Tuning an antibody against a metallophosphoesterase

Our target is a metallophosphoesterase from Mangrovimonas futianensis, possibly one domain of it: MIEVWFTSDLHLGHKNILVYEKEARPFETVEEMNETLISNWNNTVRTSDIVFCLGDFAFGRSNVDLAARLNGRKRLVMGNHDVYNNNVYLQYFEKLFGAHFWKRCILT

Our starting binder is an antibody Fv: VH: QVQLVESGGGVVQPGRSLRLSCAASGFTFSDHQMHWVRQTTGKGLEWVAIILYGRGNKYYADSVKGRLTISRDNSKNTLYLQMNSLRVEDTALYYCARELETSDGMLIAFDIWGQGTMVTVSS VL: DIQMTQSPSTLSASVGDRVTITCRASQSVLFLLAWYQQKPGKAPNLLIYKADDLQSGVPSRFSGSGSGTEFTLTISSLQPDDFATYYCQQDFSPYTFGQGTRVEIK

This is the structural model for those sequences.
């Protein structure tokens, strides 16, 4: 059976989030954070599963490429910090959605 | 102007193979998610496979997994479906379809379809 | 996995009639639903995506509504060109189609 997962605000490669969200992200380095997030994702998500990423996937162009290490059919709901061209994300994401997705989901 | 044209269908016996092609024109083929969808009077429309933009990851319906293989050649603007170990239940009209990209960059639904190519699997 | 059930299976109507077709999902598909029109010997033609967004070039007499598990396609004033079969399709987990609704002339 295909599972559908939702996640948000991964912030892969975001050094400053380790300072701003110290309690939620108790990691010494951004590399430690990235590896833990990837491991947690892959322990949960199978290759046939679908994941909706609800914004702010990664900071820094090279950190978008970490999506290649994540299991599953990935779909991105673009957040404010998902700033690269669509063709960068479409290397790894099956679908992209804009802010309209959030508005529609909140009202239902 | 924007067009998809399937070919390669035919009548074959169970266990045999066919290769379907879908020629694309009028758009930048390499920028699009592409699908195969099949249609019968009994089961109606059934999604078969997707090949993603970019890296070309592939996903299949359970009913065809391990037997059918989607692929693309971006230099020839062509989508393929390699069909192995064909069964009678694979008898259908096979369409290739383009996934819609909205003006704000979303990917949803199928906006362009070919005319279909018929595959009949019978002894 | 997600079953899409349309009703009615066949509908007889006259030009000018208001026509409503329903599509029910076995579980929520959010708003990720499309409607297609298909005429004999032709491929499906996209009418509506995201439940209620009208595809470019589709007449404004077509409209969609609904979310979750229940969706409708409405043709406000049926025209001769609208006699066809209509399909819904969910895009939430992967892709499944309804069995179709044939709209025929009364």
């Amino acid at each position: 059976m295909i599972e559908v997962w939702f996640t948000s605000d991964l912030h892969l490669g975001h050094k400053n989030i380790l300072v701003y969200e110290k309690e939620a992200r108790p990691f010494e380095t951004v590399e430690e954070m990235n590896e833990t997030l990837i491991s947690n994702w892959n322990n949960t998500v199978r290759t046939s599963d679908i994941v909706f990423c609800l914004g702010d996937f990664a900071f820094g162009r090279s950190n978008v490429d970490l999506a290649a290490r994540l299991n599953g059919r990935k779909r991105l709901v673009m957040g404010n910090h998902d700033v690269y061209n669509n063709n960068v994300y479409l290397q790894y994401f099956e679908k992209l959605f804009g802010a309209h997705f959030w508005k529609r989901c909140i009202l239902t | 102007q924007v067009q998809l044209v399937e070919s390669g269908g035919g009548v074959v016996q169970p266990g045999r193979s066919l290769r379907l092609s879908c020629a694309a024109s009028g758009f930048t083929f390499s920028d699009h998610q592409m699908h195969w969808v099949r249609q019968t009077t009994g089961k109606g429309l059934e999604w078969v496979a997707i090949i993603l933009y970019g890296r070309g990851n592939k996903y299949y319906a359970d009913s065809v997994k391990g037997r059918l293989t989607i692929s693309r050649d971006n230099s020839k603007n062509t989508l393929y479906l390699q069909m192995n170990s064909l069964r009678v239940e694979d008898t259908a009209l096979y369409y290739c379809a383009r996934e819609l990209e909205t003006s704000d960059g979303m990917l949803i639904a199928f906006d362009i379809w070919g005319q279909g190519t018929m595959v009949t699997v019978s002894s | 996995d997600i079953q899409m059930t349309q009703s009615p299976s066949t509908l007889s109507a006259s030009v000018g009639d208001r026509v409503t077709i329903t599509c029910r999902a076995s579980q929520s598909v959010l708003f990720l639903l499309a409607w297609y029109q298909q005429k004999p010997g032709k491929a499906p033609n996209l009418l509506i995506y995201k439940a209620d967004d009208l595809q470019s070039g589709v007449p404004s007499r077509f409209s969609g509504s609904g979310s979750g598990t229940e969706f409708t396609l409405t043709i406000s004033s049926l025209q001769p060109d609208d006699f066809a079969t209509y399909y819904c399709q969910q895009d939430f987990s992967p892709y499944t189609f309804g069995q179709g609704t044939r709209v025929e002339i009364k």

Numbering runs sequentially along each chain, with no antibody scheme. The heavy-chain loops cover target Asn87 to Phe97, including the charged pair Glu94 and Lys95. The light-chain loops meet that pair too, along with target Phe6, Phe52, Phe97 and Phe101 and the basic Arg73, Arg75 and Arg104. Every structure and every shift in binding here is computed, and none has been checked by experiment.

True or false: changing heavy-chain Tyr53 to Leu, heavy-chain Gly105 to Met and light-chain Phe31 to Tyr strengthens predicted binding? True, and this mutant becomes the baseline. In CDR-H2, Leu53 keeps target Asn87 and Leu90, adds Gln91, and forms a backbone hydrogen bond with Leu90. Heavy-chain Met105 only grazes the target, and light-chain Tyr31 retains its partners. A closer CDR-H2 fit may help, but no single change can claim the credit.

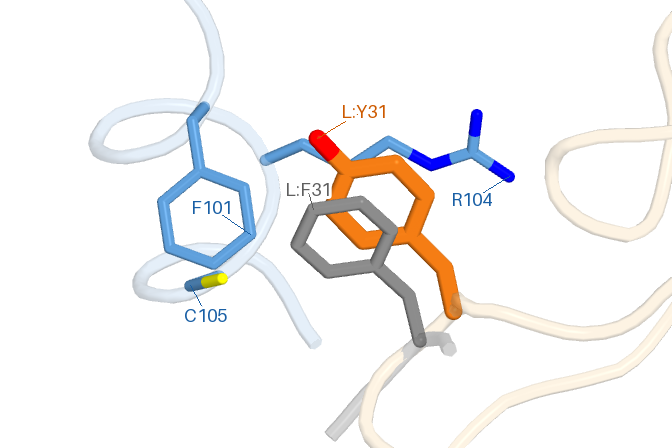
Light-chain Phe31 to Tyr beside target Phe101, Arg104 and Cys105, with the old side chain gray, the new orange and the target blue. Only one of the repeated predictions is pictured each time, with dashes for its possible hydrogen bonds; a bond that most other predictions lack is treated as absent in the text.

What do heavy-chain Leu52 to Ile and Leu107 to Trp do to affinity? Predicted affinity drops sharply. The first leucine lies against target Gln91, Tyr92 and Glu94; the second, in CDR-H3, touches target Leu90 and hydrogen-bonds through its backbone to Lys95 and Leu96. The mutant cannot be placed reliably, so crowding by tryptophan is only a guess.

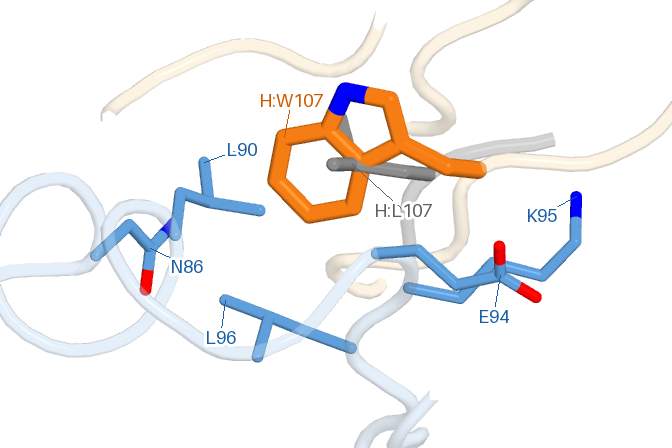
Heavy-chain Leu107 to Trp near target Leu90, Lys95 and Leu96.

If we change heavy-chain Leu52 to Phe, heavy-chain Tyr59 to Thr and light-chain Leu32 to Tyr, do we lose affinity? Yes, the predicted loss is large. The original residues meet target Tyr92, Arg73 and Phe97 respectively, among others. Rings may fit poorly where leucines sat, but no trustworthy structure emerges to tell us.

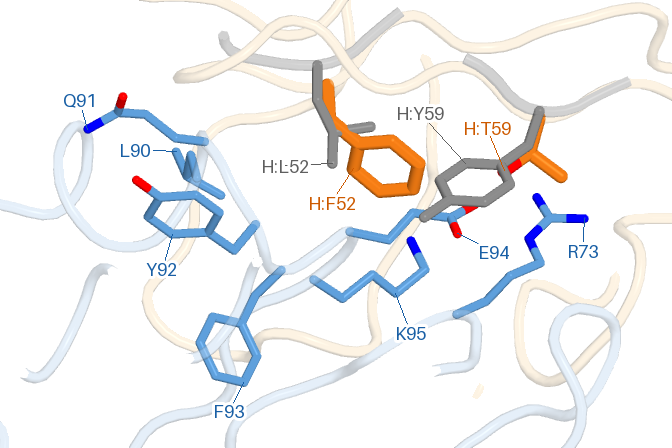
Heavy-chain Leu52 to Phe and Tyr59 to Thr, overlaid on the baseline pose, near target Arg73, Tyr92 and Glu94.

True or false: heavy-chain Glu101 to Val improves predicted binding? False; it is essentially unchanged, and the baseline stays. Valine cannot keep this CDR-H3 glutamate's hydrogen bond to target Asn86, which suggests the bond contributes little.

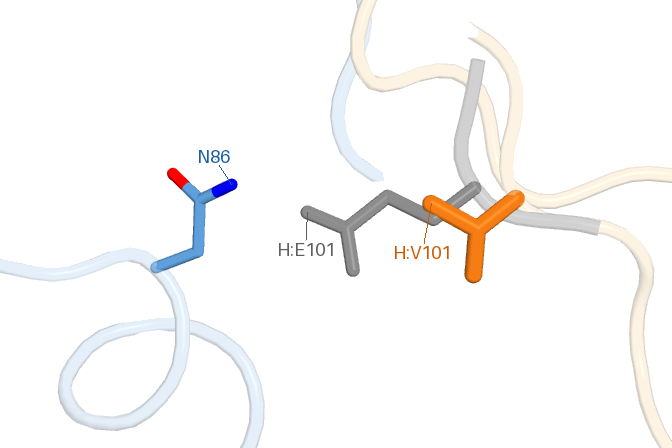
Heavy-chain Glu101 to Val near target Asn86.

How does affinity respond to heavy-chain Asp31 to Asn, heavy-chain Arg55 to Thr and light-chain Asp52 to Lys? It is predicted to fall steeply. Both heavy-chain positions make little contact before or after. In CDR-L2, however, a salt bridge to target Arg104 gives way to two neighboring positive charges. Repulsion is the likeliest cause, though this change is not tested alone.

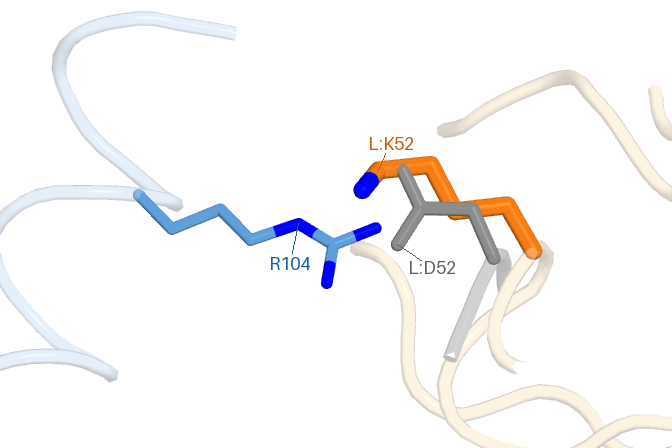
Light-chain Asp52 to Lys beside target Arg104.

Does heavy-chain Tyr59 to Asp cost us affinity? Yes, computed affinity falls. Tyrosine rests against target Arg73, and aspartate keeps that contact while adding a salt bridge. But it also approaches target Glu94, and heavy-chain Lys65 now lies near the arginine. These like-charge pairings may outweigh the bridge.

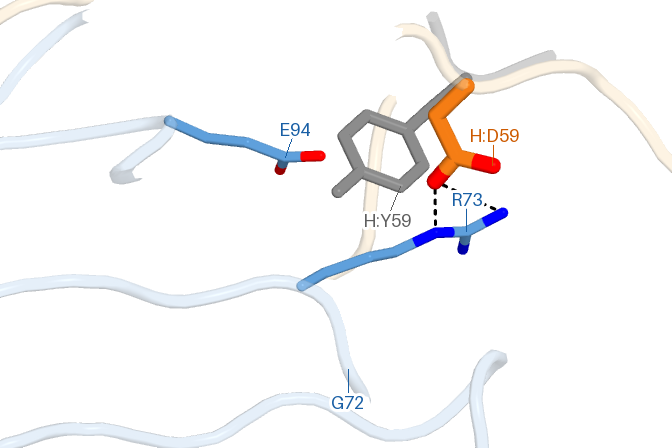
Heavy-chain Tyr59 to Asp near target Gly72, Arg73 and Glu94.

True or false: heavy-chain Leu53 to Ile with light-chain Leu30 to Ile tightens predicted binding? False; it stays about level, and neither is kept. Heavy-chain Ile53 holds the same neighbors without the backbone bond to target Leu90. Light-chain Ile30 settles against target Phe101 as light-chain Leu32 leaves it, so gains and losses may cancel.

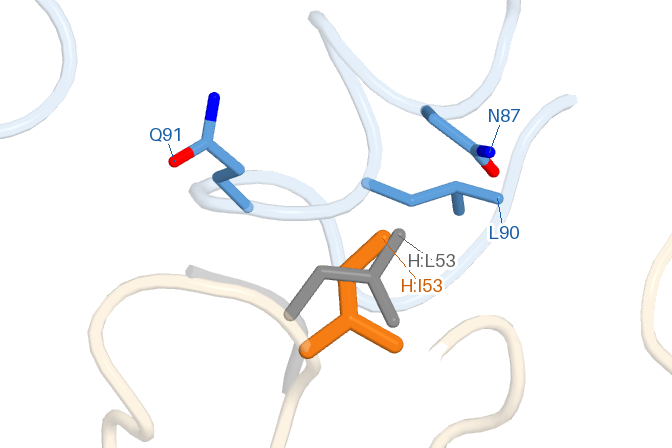
Heavy-chain Leu53 to Ile beside target Asn87, Leu90 and Gln91.

What is the effect of heavy-chain Leu52 to Phe, Tyr59 to Glu and Met106 to Trp? Modelled affinity decreases greatly. Phenylalanine keeps target Glu94 but loses Gln91 and Tyr92, and glutamate touches target Arg73 without a salt bridge. Tryptophan merely brushes target Phe97, where the flexible methionine fitted closely. Extra bulk seems to buy less contact here.

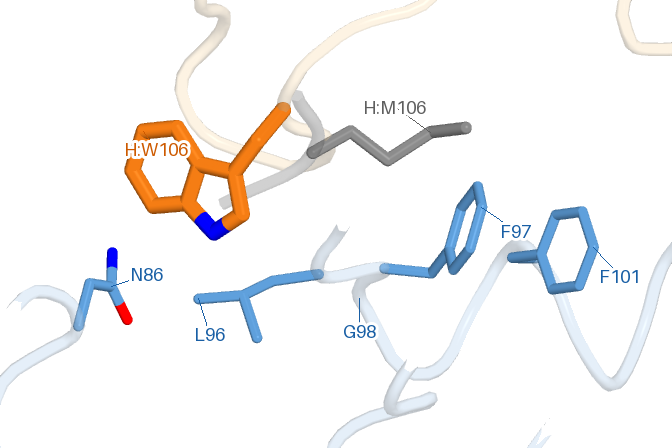
Heavy-chain Met106 to Trp near target Leu96, Phe97 and Phe101.

If we change heavy-chain Leu53 to Ile and light-chain Lys50 to His, do we lose affinity? No, we are predicted to gain it, and both changes enter the baseline. Isoleucine again gives up the backbone bond, while heavy-chain Arg55 gains a hydrogen bond to target Tyr92. Histidine preserves lysine's backbone bond to target Arg104 and, being mostly neutral, may sit more comfortably near that arginine. The earlier level result with isoleucine points toward histidine, without isolating it.

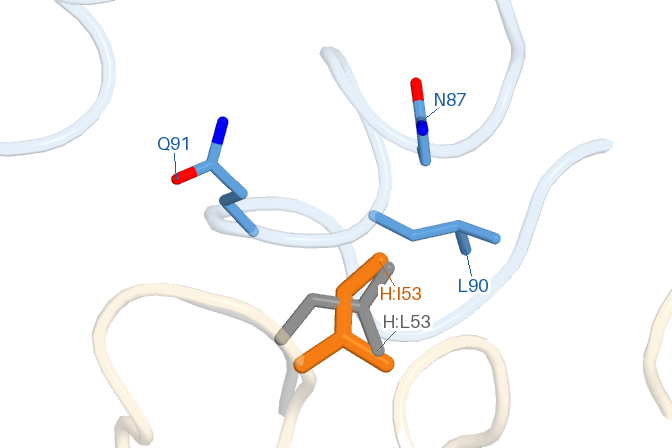
Heavy-chain Leu53 to Ile among target Asn87, Leu90 and Gln91.

True or false: light-chain Pro94 to Ser strengthens predicted binding? True, and serine joins the baseline. In CDR-L3, proline leans on target Ile2, Ile50 and Arg73; serine trades that packing for a hydrogen bond to the arginine. This change stands alone, so it earns the credit, probably because a small hydroxyl suits that polar neighbor.

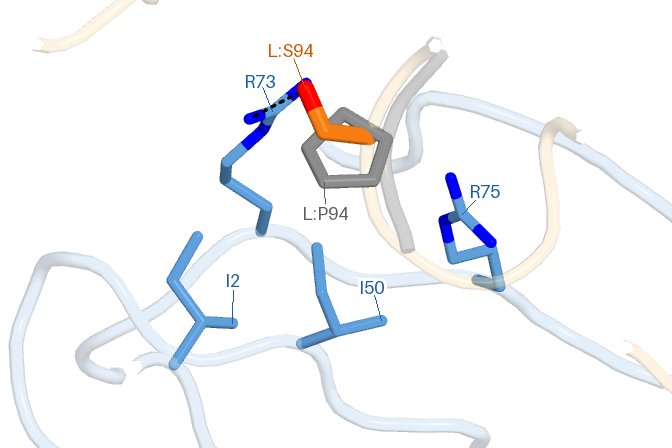
Light-chain Pro94 to Ser near target Ile2, Ile50 and Arg73.

What happens to affinity with heavy-chain Ile50 to Val, Leu52 to Val and Arg55 to Leu? A large decrease is predicted. Heavy-chain Val50 hardly reaches target Glu94, position 52 shifts from target Tyr92 to Glu94, and leucine cannot replace arginine's hydrogen bond to that tyrosine. Trimming all three appears to loosen CDR-H2's hold.

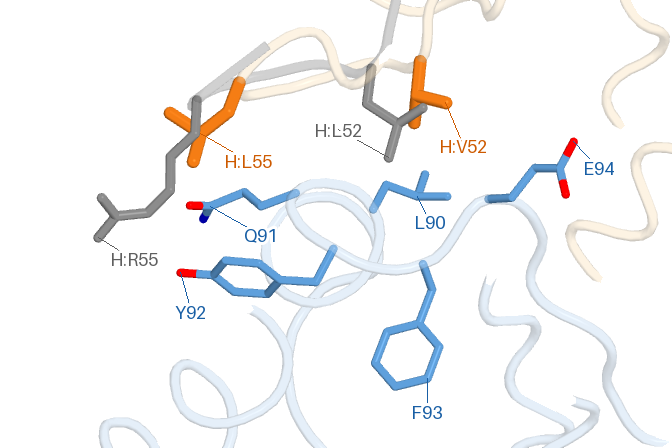
Heavy-chain Leu52 to Val and Arg55 to Leu near target Gln91, Tyr92 and Glu94.

Do we lose affinity with heavy-chain Leu52 to Arg, heavy-chain Tyr59 to Leu and light-chain Ser93 to Thr? Yes, predicted affinity plunges. Position 52 leaves target Tyr92 for Glu94 without forming a salt bridge, and leucine scarcely reaches target Arg73. Threonine gains contact with target Ile50 and a backbone bond to Arg73, apparently too little to compensate.

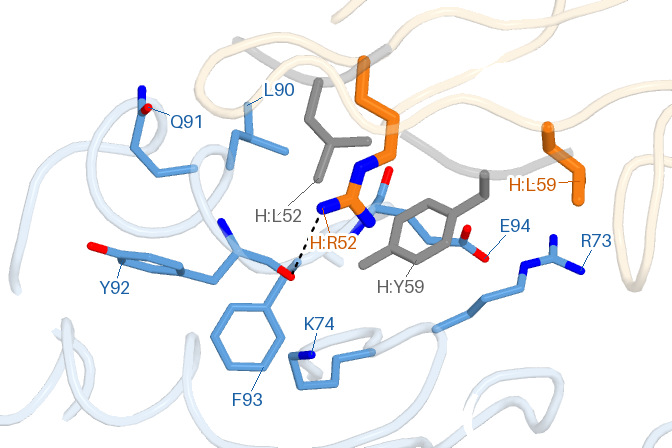
Heavy-chain Leu52 to Arg and Tyr59 to Leu near target Arg73, Tyr92 and Glu94.

True or false: heavy-chain Tyr59 to Leu with light-chain Leu30 to Met and Tyr95 to Trp improves predicted binding? False; it gets much weaker. The first two positions keep their partners, target Arg73 and Phe101. Tryptophan, however, loses tyrosine's hydrogen bond to target Glu94 and its packing against Lys95, a plausible source of the damage.

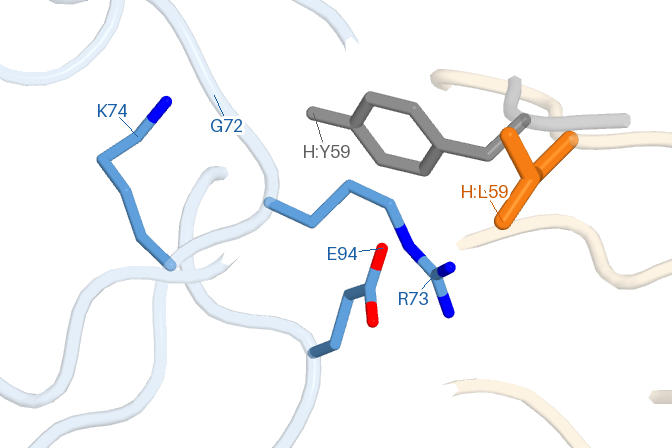
Heavy-chain Tyr59 to Leu near target Arg73 and Glu94.

How do light-chain Asp91 to Gln and Tyr95 to Asn affect affinity? Expected affinity decreases. Glutamine reduces the salt bridge with target Lys95 to a hydrogen bond, and the short asparagine loses target Glu94 and Lys95. That charged pair seems to prefer an acid and a long-reaching hydroxyl.

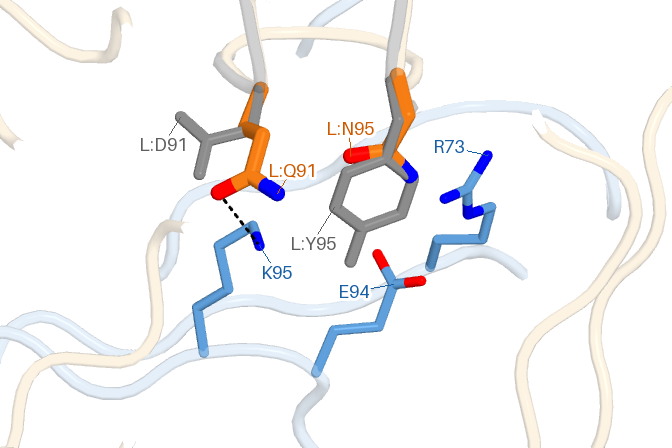
Light-chain Asp91 to Gln and Tyr95 to Asn near target Arg73, Glu94 and Lys95.

If we combine heavy-chain Gly54 to Leu with light-chain Asp91 to Ser and Tyr95 to Phe, does affinity suffer? Yes, severely in the prediction, and no dependable pose results. The light-chain changes remove the charge and hydroxyl serving target Lys95 and Glu94, while leucine adds bulk near target Gln91. Any of these could contribute.

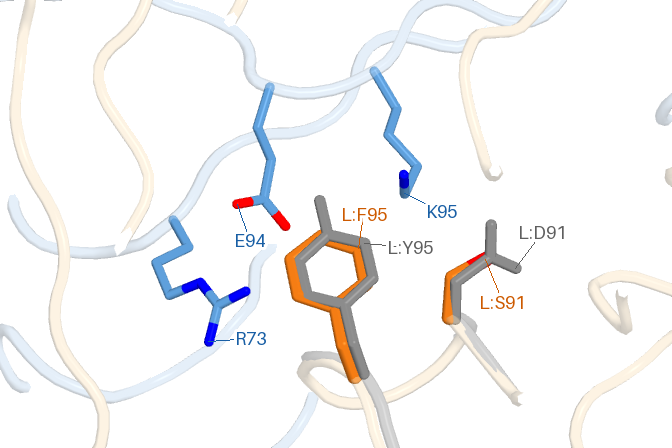
Light-chain Tyr95 to Phe and Asp91 to Ser near target Arg73, Glu94 and Lys95.

True or false: heavy-chain Leu107 to Tyr with light-chain Ser93 to Leu strengthens predicted binding? False; it weakens. Tyrosine keeps the old contacts and adds target Leu96 and a hydrogen bond to Asn86, while the new leucine meets target Ile50. Light-chain Leu32 loses target Phe52, but the contacts do not readily explain this result.

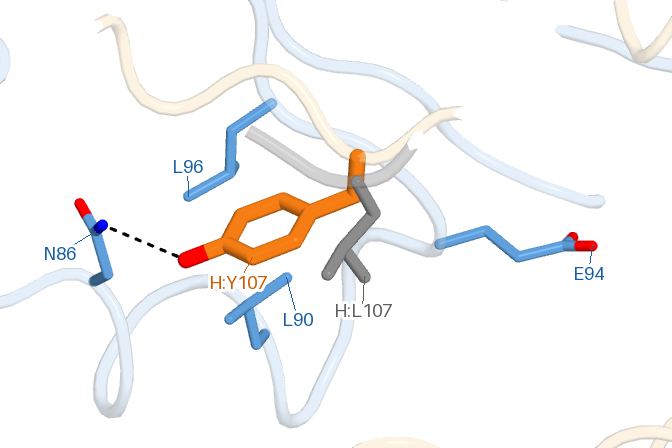
Heavy-chain Leu107 to Tyr near target Asn86, Leu90 and Leu96.

What does light-chain Tyr31 to Gln do to affinity? Nothing discernible is predicted, so tyrosine stays. Its ring in CDR-L1 touches target His100, Phe101, Arg104 and Cys105, whereas glutamine only skims the arginine. New contacts elsewhere, including heavy-chain hydrogen bonds to target Asn87 and Gly98, may compensate.

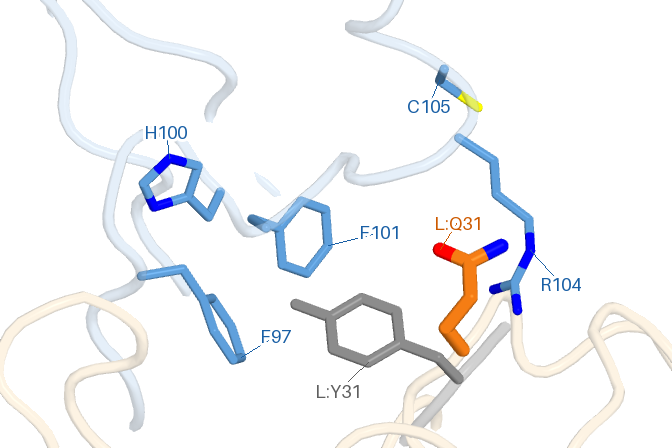
Light-chain Tyr31 to Gln near target His100, Phe101, Arg104 and Cys105.

The best design carries heavy-chain Tyr53 to Ile and Gly105 to Met, with light-chain Phe31 to Tyr, Lys50 to His and Pro94 to Ser. It is predicted to bind far better than the start, and reads: VH: QVQLVESGGGVVQPGRSLRLSCAASGFTFSDHQMHWVRQTTGKGLEWVAIILIGRGNKYYADSVKGRLTISRDNSKNTLYLQMNSLRVEDTALYYCARELETSDMMLIAFDIWGQGTMVTVSS VL: DIQMTQSPSTLSASVGDRVTITCRASQSVLYLLAWYQQKPGKAPNLLIYHADDLQSGVPSRFSGSGSGTEFTLTISSLQPDDFATYYCQQDFSSYTFGQGTRVEIK

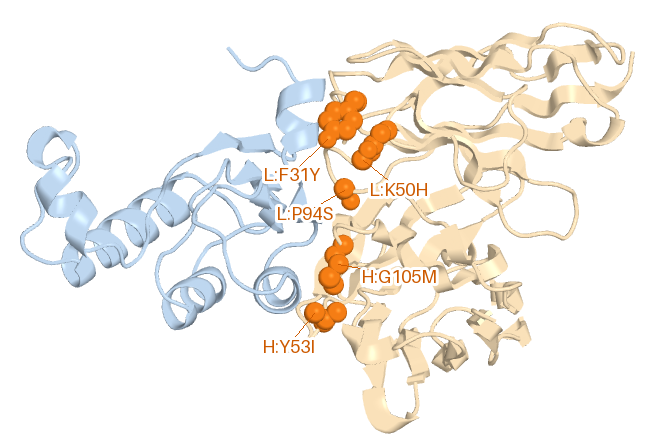
The final complex, with the target pale blue, the binder pale orange and side chains differing from the start as orange spheres.

So what does this target want? The predictions favor matched partners for its charges: light-chain Asp91 and heavy-chain Glu99 for target Lys95, light-chain Tyr95 for target Glu94, and light-chain Asp52 and Asp53, with His50 nearby, for target Arg104. At target Arg73, they favor heavy-chain Tyr59's ring and light-chain Ser94's hydroxyl, the two preferences shown by single changes.

For packing, the favored design uses medium-sized hydrophobic residues at heavy-chain 50, 52, 53, 106 and 107, sets heavy-chain Arg55 against target Tyr92, and covers target phenylalanines with light-chain Leu32 and Phe92. The predictions discourage an acid at heavy-chain 59. On the less direct evidence of combined changes, they also discourage replacing heavy-chain Leu52 or light-chain Asp91 and Tyr95, putting large rings at heavy-chain 106 or 107, and bringing positive charge near target Arg104.